The target was the divalent-cation tolerance protein CutA from Planctomycetota.

Target sequence: MSDRVDDLAEDMANGLAYVTTTVANLDDAEKLAGELVSQSLAACVQIDGPITSHYRWAGKVQTSSEYRLSIKTSQKAWPRLLSKLPKMHPYEEPEIIMTKIDQFSPGYGSWVIDQTT

Starting nanobody, numbered sequentially: EVQLLESGGGEVQPGGSLRLSCAASGFTFSRSGVSWYRQAPGKQREWVSYIRASGSTNYAESVKGRFTISRDNAKNTLYLQMSSLRAEDTAVYYCAKRENSPGIEIGSLEGLVWGQGTLVTVKP

In silico complex, binder last:
């Protein structure tokens, strides 16, 4: 018999989201990570850095030192995160990009969904 | 050629209101973030407010709750509605625009194209 209807299965089928953004310093990264988790916009935020960014701006190739936030959230929470993150962010036009997470361990997925409801 | 032209400045009593306008040309206004800055006599220019193409906004703490930034994309015009004005709001107000970058912090002075400014004087 196939497993056809399950509230958990529907939530898990909606899936998870991996979102990245960057900030200029560790203090901003820690503040933003804490706010995202405390507002249930993310289940977990991991901070990497420093990283070096190369980009063109004002006619020149620029380099900057930044910190990356790796945001684990649900597809269900993604619209609310996308709406709120620009207002919380120290940058004018921050990187905010999402990748769907199609496969994940069930216990982890259940936890992320519960933390972002 | 990016051009920004502020208007609407003047003298006002404490507690009063003014509405500033900025006419924009030379770029795709509807796809651009735009800002207000101000410069009090003898001070450095400071950031006041930012509005994104999406309509999302940010405000300096000193003006939150008193100033409202808005835009009319059909008229290529940026606005700043100022209310509950105080003596410390006396400044030349500037409309500003820069090339977007994912790493530019709100309030940065880097890379801005400025208008000529409009003077707001809050009388003592």
């Amino acid at each position: 018999m196939s497993d056809r209807v399950d509230d958990l299965a529907e939530d898990m089928a909606n899936g998870l989201a991996y979102v990245t953004t960057t900030v200029a310093n560790l203090d901003d990264a820690e503040k933003l990570a804490g706010e995202l988790v405390s507002q249930s916009l993310a289940a977990c935020v991991q901070i990497d850095g420093p990283i070096t960014s190369h980009y063109r701006w004002a006619g020149k190739v620029q380099t900057s030192s930044e910190y990356r936030l790796s945001i684990k959230t649900s597809q269900k929470a993604w619209p609310r995160l996308l709406s709120k993150l620009p207002k919380m962010h120290p940058y004018e036009e921050p990187e905010i990009i999402m990748t769907k997470i199609d496969q994940f361990s069930p216990g982890y997925g259940s936890w992320v969904i519960d933390q972002t409801t | 050629e990016v051009q920004l032209l502020e208007s609407g400045g003047g003298e006002v009593q404490p507690g009063g209101s003014l509405r500033l306008s900025c006419a924009a040309s030379g770029f795709t206004f509807s796809r651009s973030g735009v800002s207000w800055y101000r410069q009090a006599p003898g001070k450095q220019r400071e950031w006041v407010s930012y509005i994104r193409a999406s309509g999302s906004t940010n405000y300096a703490e000193s003006v939150k709750g008193r100033f409202t930034i808005s835009r009319d994309n059909a008229k290529n015009t940026l606005y700043l509605q100022m209310s509950s004005l105080r003596a410390e709001d006396t400044a030349v107000y500037y409309c500003a625009k820069r090339e977007n970058s994912p790493g530019i912090e709100i309030g940065s002075l880097e890379g801005l194209v400025w208008g000529q400014g409009t003077l707001v004087t809050v009388k003592p």

All structures and outcomes here were computed, and none was measured in a lab.

The first variant made the swap R52T in the nanobody's CDR2 and was predicted to bind worse. Arginine had hydrogen-bonded to the target backbone at P86 and E92 and rested against P86 and E93. Threonine, probably too short to do the same, only grazed E92 and E93. The starting sequence remained the working design.

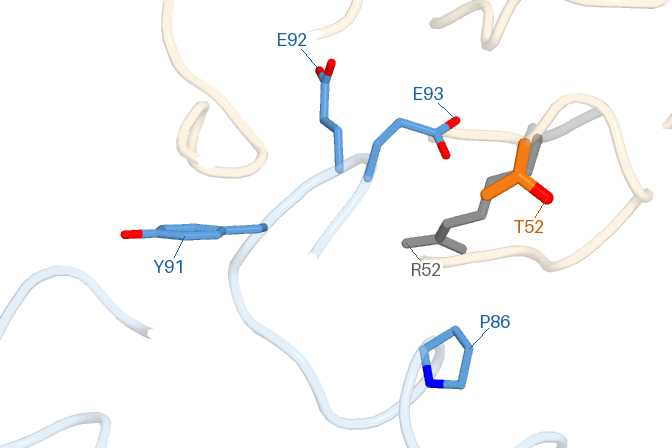
R52T beside target P86, E92 and E93, with the old side chain gray, the new one orange and target residues blue. These views use one predicted model apiece and draw its polar contacts as dashes; the text counts only contacts that most of the models share.

Y50R and T57I, both in CDR2, together underperformed badly in silico. Arginine at 50 traded tyrosine's hydrogen bond to target E93 for one to the E92 backbone, while position 57 lost a faint contact with target K87. Binder R52 gained a salt bridge to E93, and binder N100 a backbone hydrogen bond to target W57, but these apparently could not compensate. Neither swap was kept.

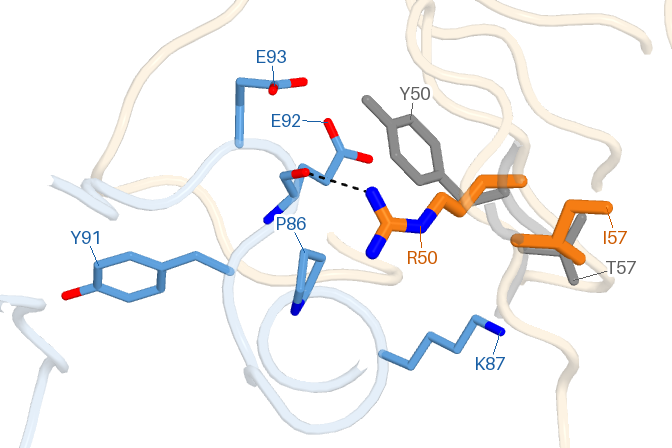
Y50R and T57I with target P86, K87, E92 and E93.

In CDR3, G103P was predicted to be tolerated, with no real gain. Glycine had hardly reached target Y91, whereas proline lay against the target's strand residues Y55 and S64. The contacts did not explain why this brought no benefit, and glycine stayed.

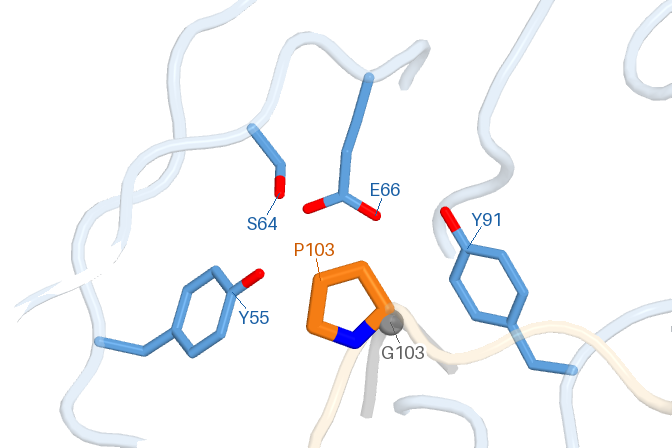
G103P among target Y55, S64, E66 and Y91.

R52Y was expected to give a much weaker binder. Tyrosine kept the hydrogen bond to the target's E92 backbone and the contact with E93, but lost both interactions with the helix residue P86. That loss alone did not explain why it fared worse than threonine.

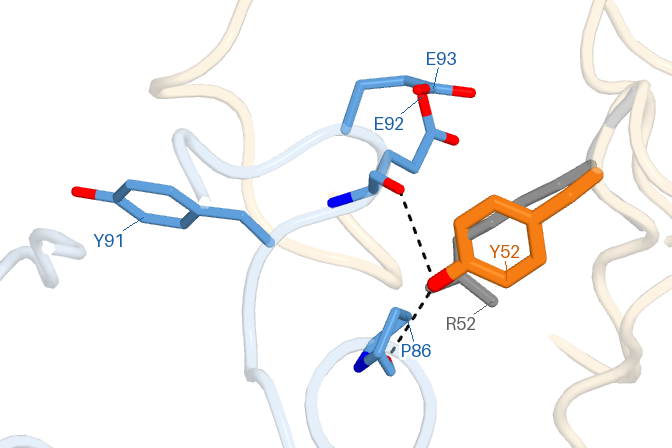
R52Y near target P86, E92 and E93.

The CDR3 swap E110T left predicted binding about the same. Threonine settled against target W57, which glutamate had only brushed, but the closer fit did not earn it a place in the working design.

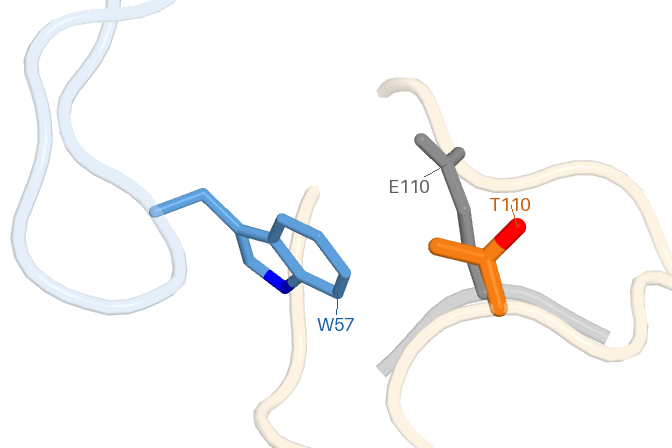
E110T next to target W57.

A variant combining S56D in CDR2 with E99N in CDR3 underperformed in silico. Aspartate made closer contact with target K87. Asparagine kept the backbone hydrogen bond to target W57, but lost glutamate's packing there and its hydrogen bond to the target's A58 backbone. The shorter side chain at 99 may have been responsible, though neither swap was tested alone.

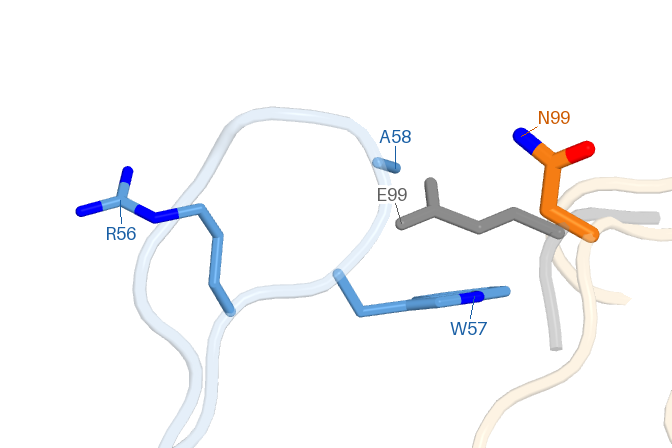
E99N alongside target R56, W57 and A58.

E99L with G111D, both in CDR3, was predicted to be damaging. Leucine lost the hydrogen bonds to target W57 and A58 and made only glancing contact with the tryptophan, against which the new aspartate now sat. Since even a backbone bond disappeared, the loop may have shifted. The working design was still the original.

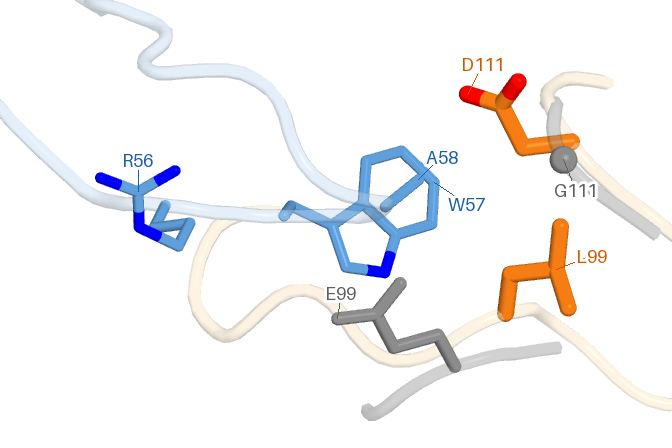
E99L and G111D around target R56, W57 and A58.

The CDR3 pair N100Y and I106K outperformed the working design in silico. Tyrosine stayed against target E93 and added a hydrogen bond to its backbone, while its own backbone bonded to target W57. Lysine preserved isoleucine's backbone bond with target P90 and its packing along P90, Y91 and E92, and added hydrogen bonds to the backbone of P86, K87 and H89.

Lysine plausibly suited this spot because its amine can reach the carbonyls exposed where a helix ends, although the credit could not be divided between the swaps. Both entered the working design.

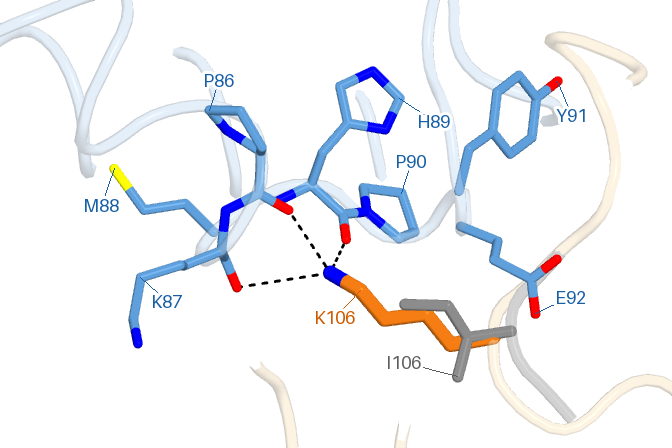
I106K against the target stretch from P86 to E92.

On that background, R98Y plus E99D in CDR3 was predicted to bind far worse. Binder R98 had formed a salt bridge with target E92, E99 had hydrogen-bonded to target W57 and A58, and both had leaned on W57. The variant could not be placed reliably on the target, so its new contacts were unknown.

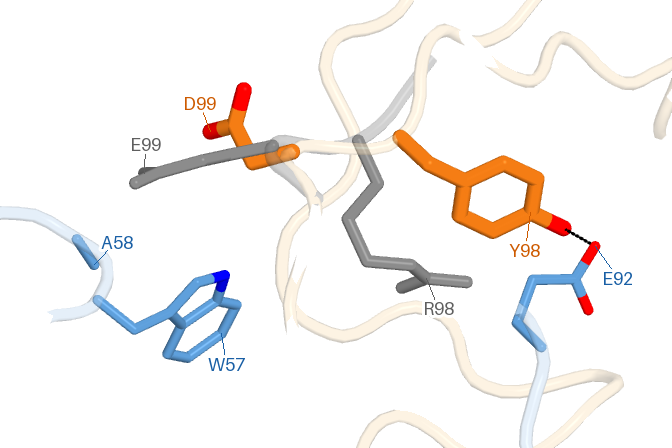
R98Y and E99D with target W57, A58 and E92.

G33Y, in CDR1, was predicted to be severely damaging. Glycine had scarcely met target E93, while tyrosine touched and hydrogen-bonded to target E92. However, binder Y50 lost its hold on E93, and binder R98 came off target W57, suggesting that the large ring crowded its neighbours.

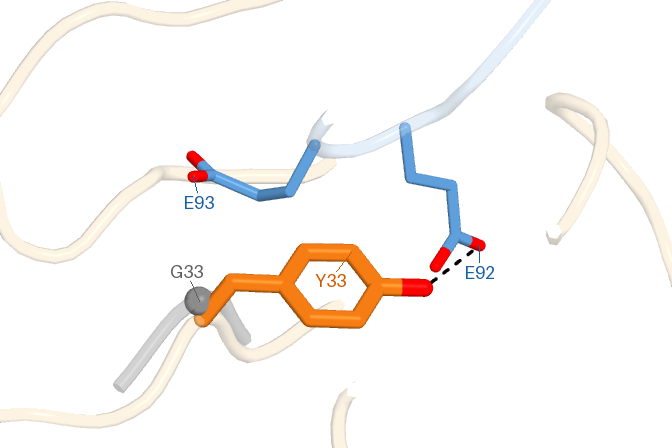
G33Y beside target E92 and E93.

Combining R52E with K106A made little difference to predicted binding. Glutamate gave up arginine's bonds to the target backbone and sat near the like-charged target E93. Alanine retained only the backbone bond with target P90. The contacts did not explain how so many losses could be tolerated, especially given the earlier swaps at 52. The working design kept R52 and K106.

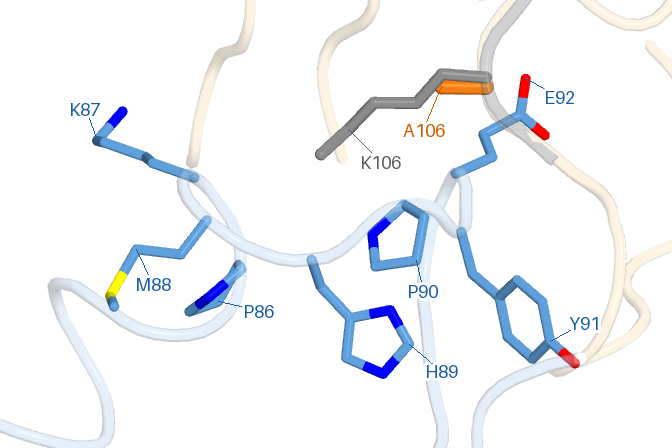
K106A facing target residues P86 through E92.

With G103V, the nanobody was expected to be a stronger binder. Valine nestled against both target Y55 and Y91, where glycine had only skimmed Y91. Proline had reached Y55 and S64 to no advantage, so joining the two aromatic rings with a small hydrophobic side chain may have been what mattered. V103 was carried forward.

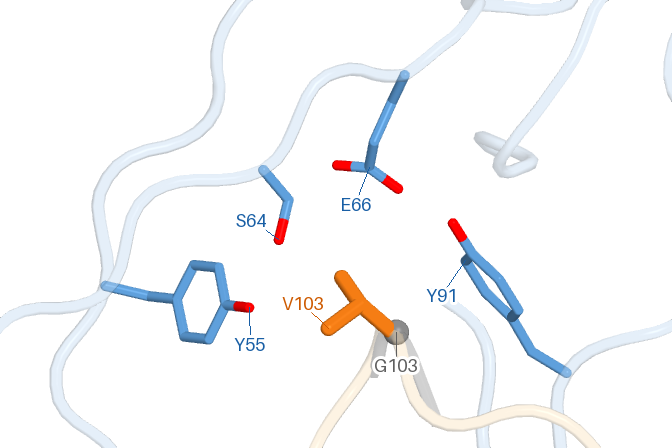
G103V with target Y55, S64, E66 and Y91.

The CDR3 swaps E105V and E110M together performed on a par with the working design in silico. Valine maintained the contact with target Y91 and removed a negative charge near target D28, while methionine lay on target W57 as glutamate by then did. Binder Y100 lost its backbone bond to W57, perhaps offsetting any relief from repulsion. The pair was not adopted.

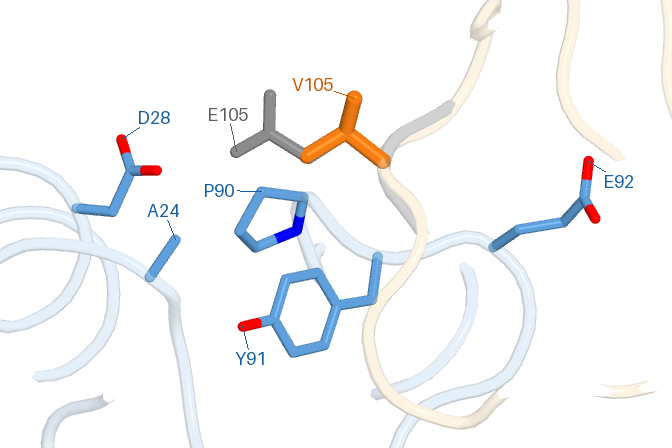
E105V near target A24, D28 and Y91.

E99W was predicted to bind worse. Its backbone bond to target W57 survived, but the packing on W57 and the hydrogen bond to target A58 did not. Bulk appeared to be a poor substitute for glutamate's flexible, polar reach.

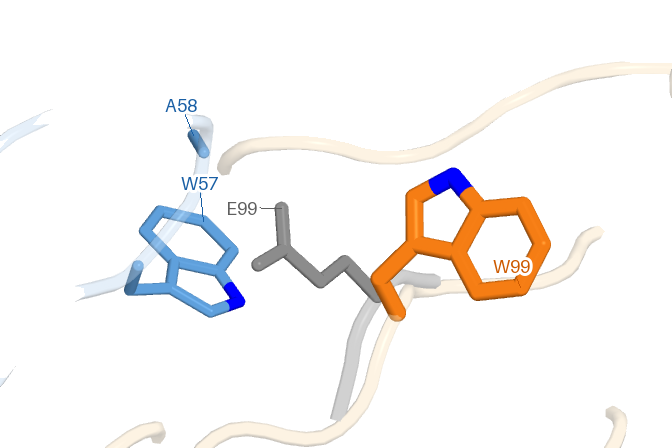
E99W next to target W57 and A58.

The CDR3 swap P102A was predicted to be neutral. Proline and alanine alike made only marginal contact with target Y91, E93, P94 and E95, so there was probably little to gain or lose. Proline stayed.

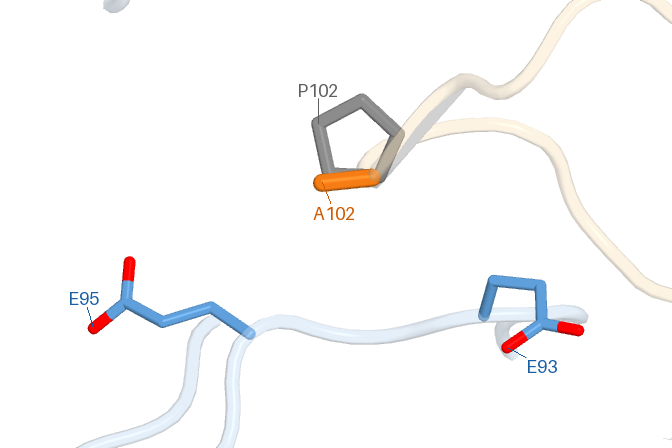
P102A beside target E93 and E95.

The best design overall carried N100Y, G103V and I106K. It was predicted to bind far better than the starting nanobody, with a confidently modelled interface.

Final sequence: EVQLLESGGGEVQPGGSLRLSCAASGFTFSRSGVSWYRQAPGKQREWVSYIRASGSTNYAESVKGRFTISRDNAKNTLYLQMSSLRAEDTAVYYCAKREYSPVIEKGSLEGLVWGQGTLVTVKP

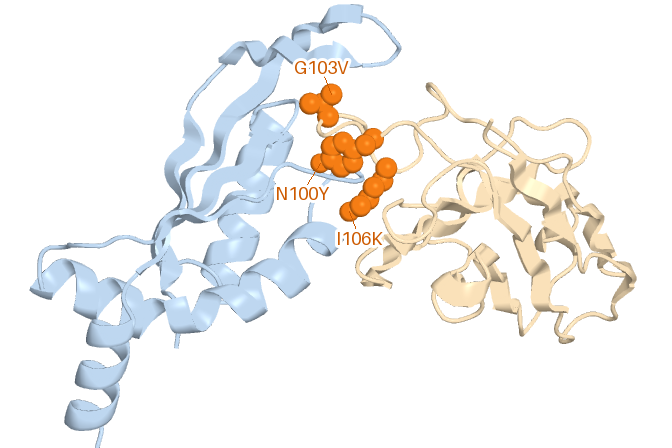
The final complex, with the target pale blue, the binder pale orange and the side chains changed by N100Y, G103V and I106K as orange spheres.

For this target, the predictions favored a binder whose CDR3 engaged both W57 and the loop from P90 to E93. On the binder, that meant arginine at 98 for a salt bridge to target E92, glutamate at 99 against target W57 and A58, and backbone hydrogen bonds from 104 and 106. They also favored a small, branched hydrophobic residue at 103 to meet target Y55 and Y91 and, as a pair, tyrosine at 100 and lysine at 106, both able to hydrogen-bond to the target backbone. In CDR2, Y50 and R52 supplied long hydrogen-bonding side chains around target E92 and E93.

The predictions disfavored a bulky ring at binder position 33, every variant that replaced E99, and the pairing of Y50R with T57I. They also argued against threonine or tyrosine at 52, though the tolerated R52E and K106A pair suggested that neither positive charge was indispensable. Binder positions 102, 105 and 110 accepted the swaps tried, with no predicted benefit.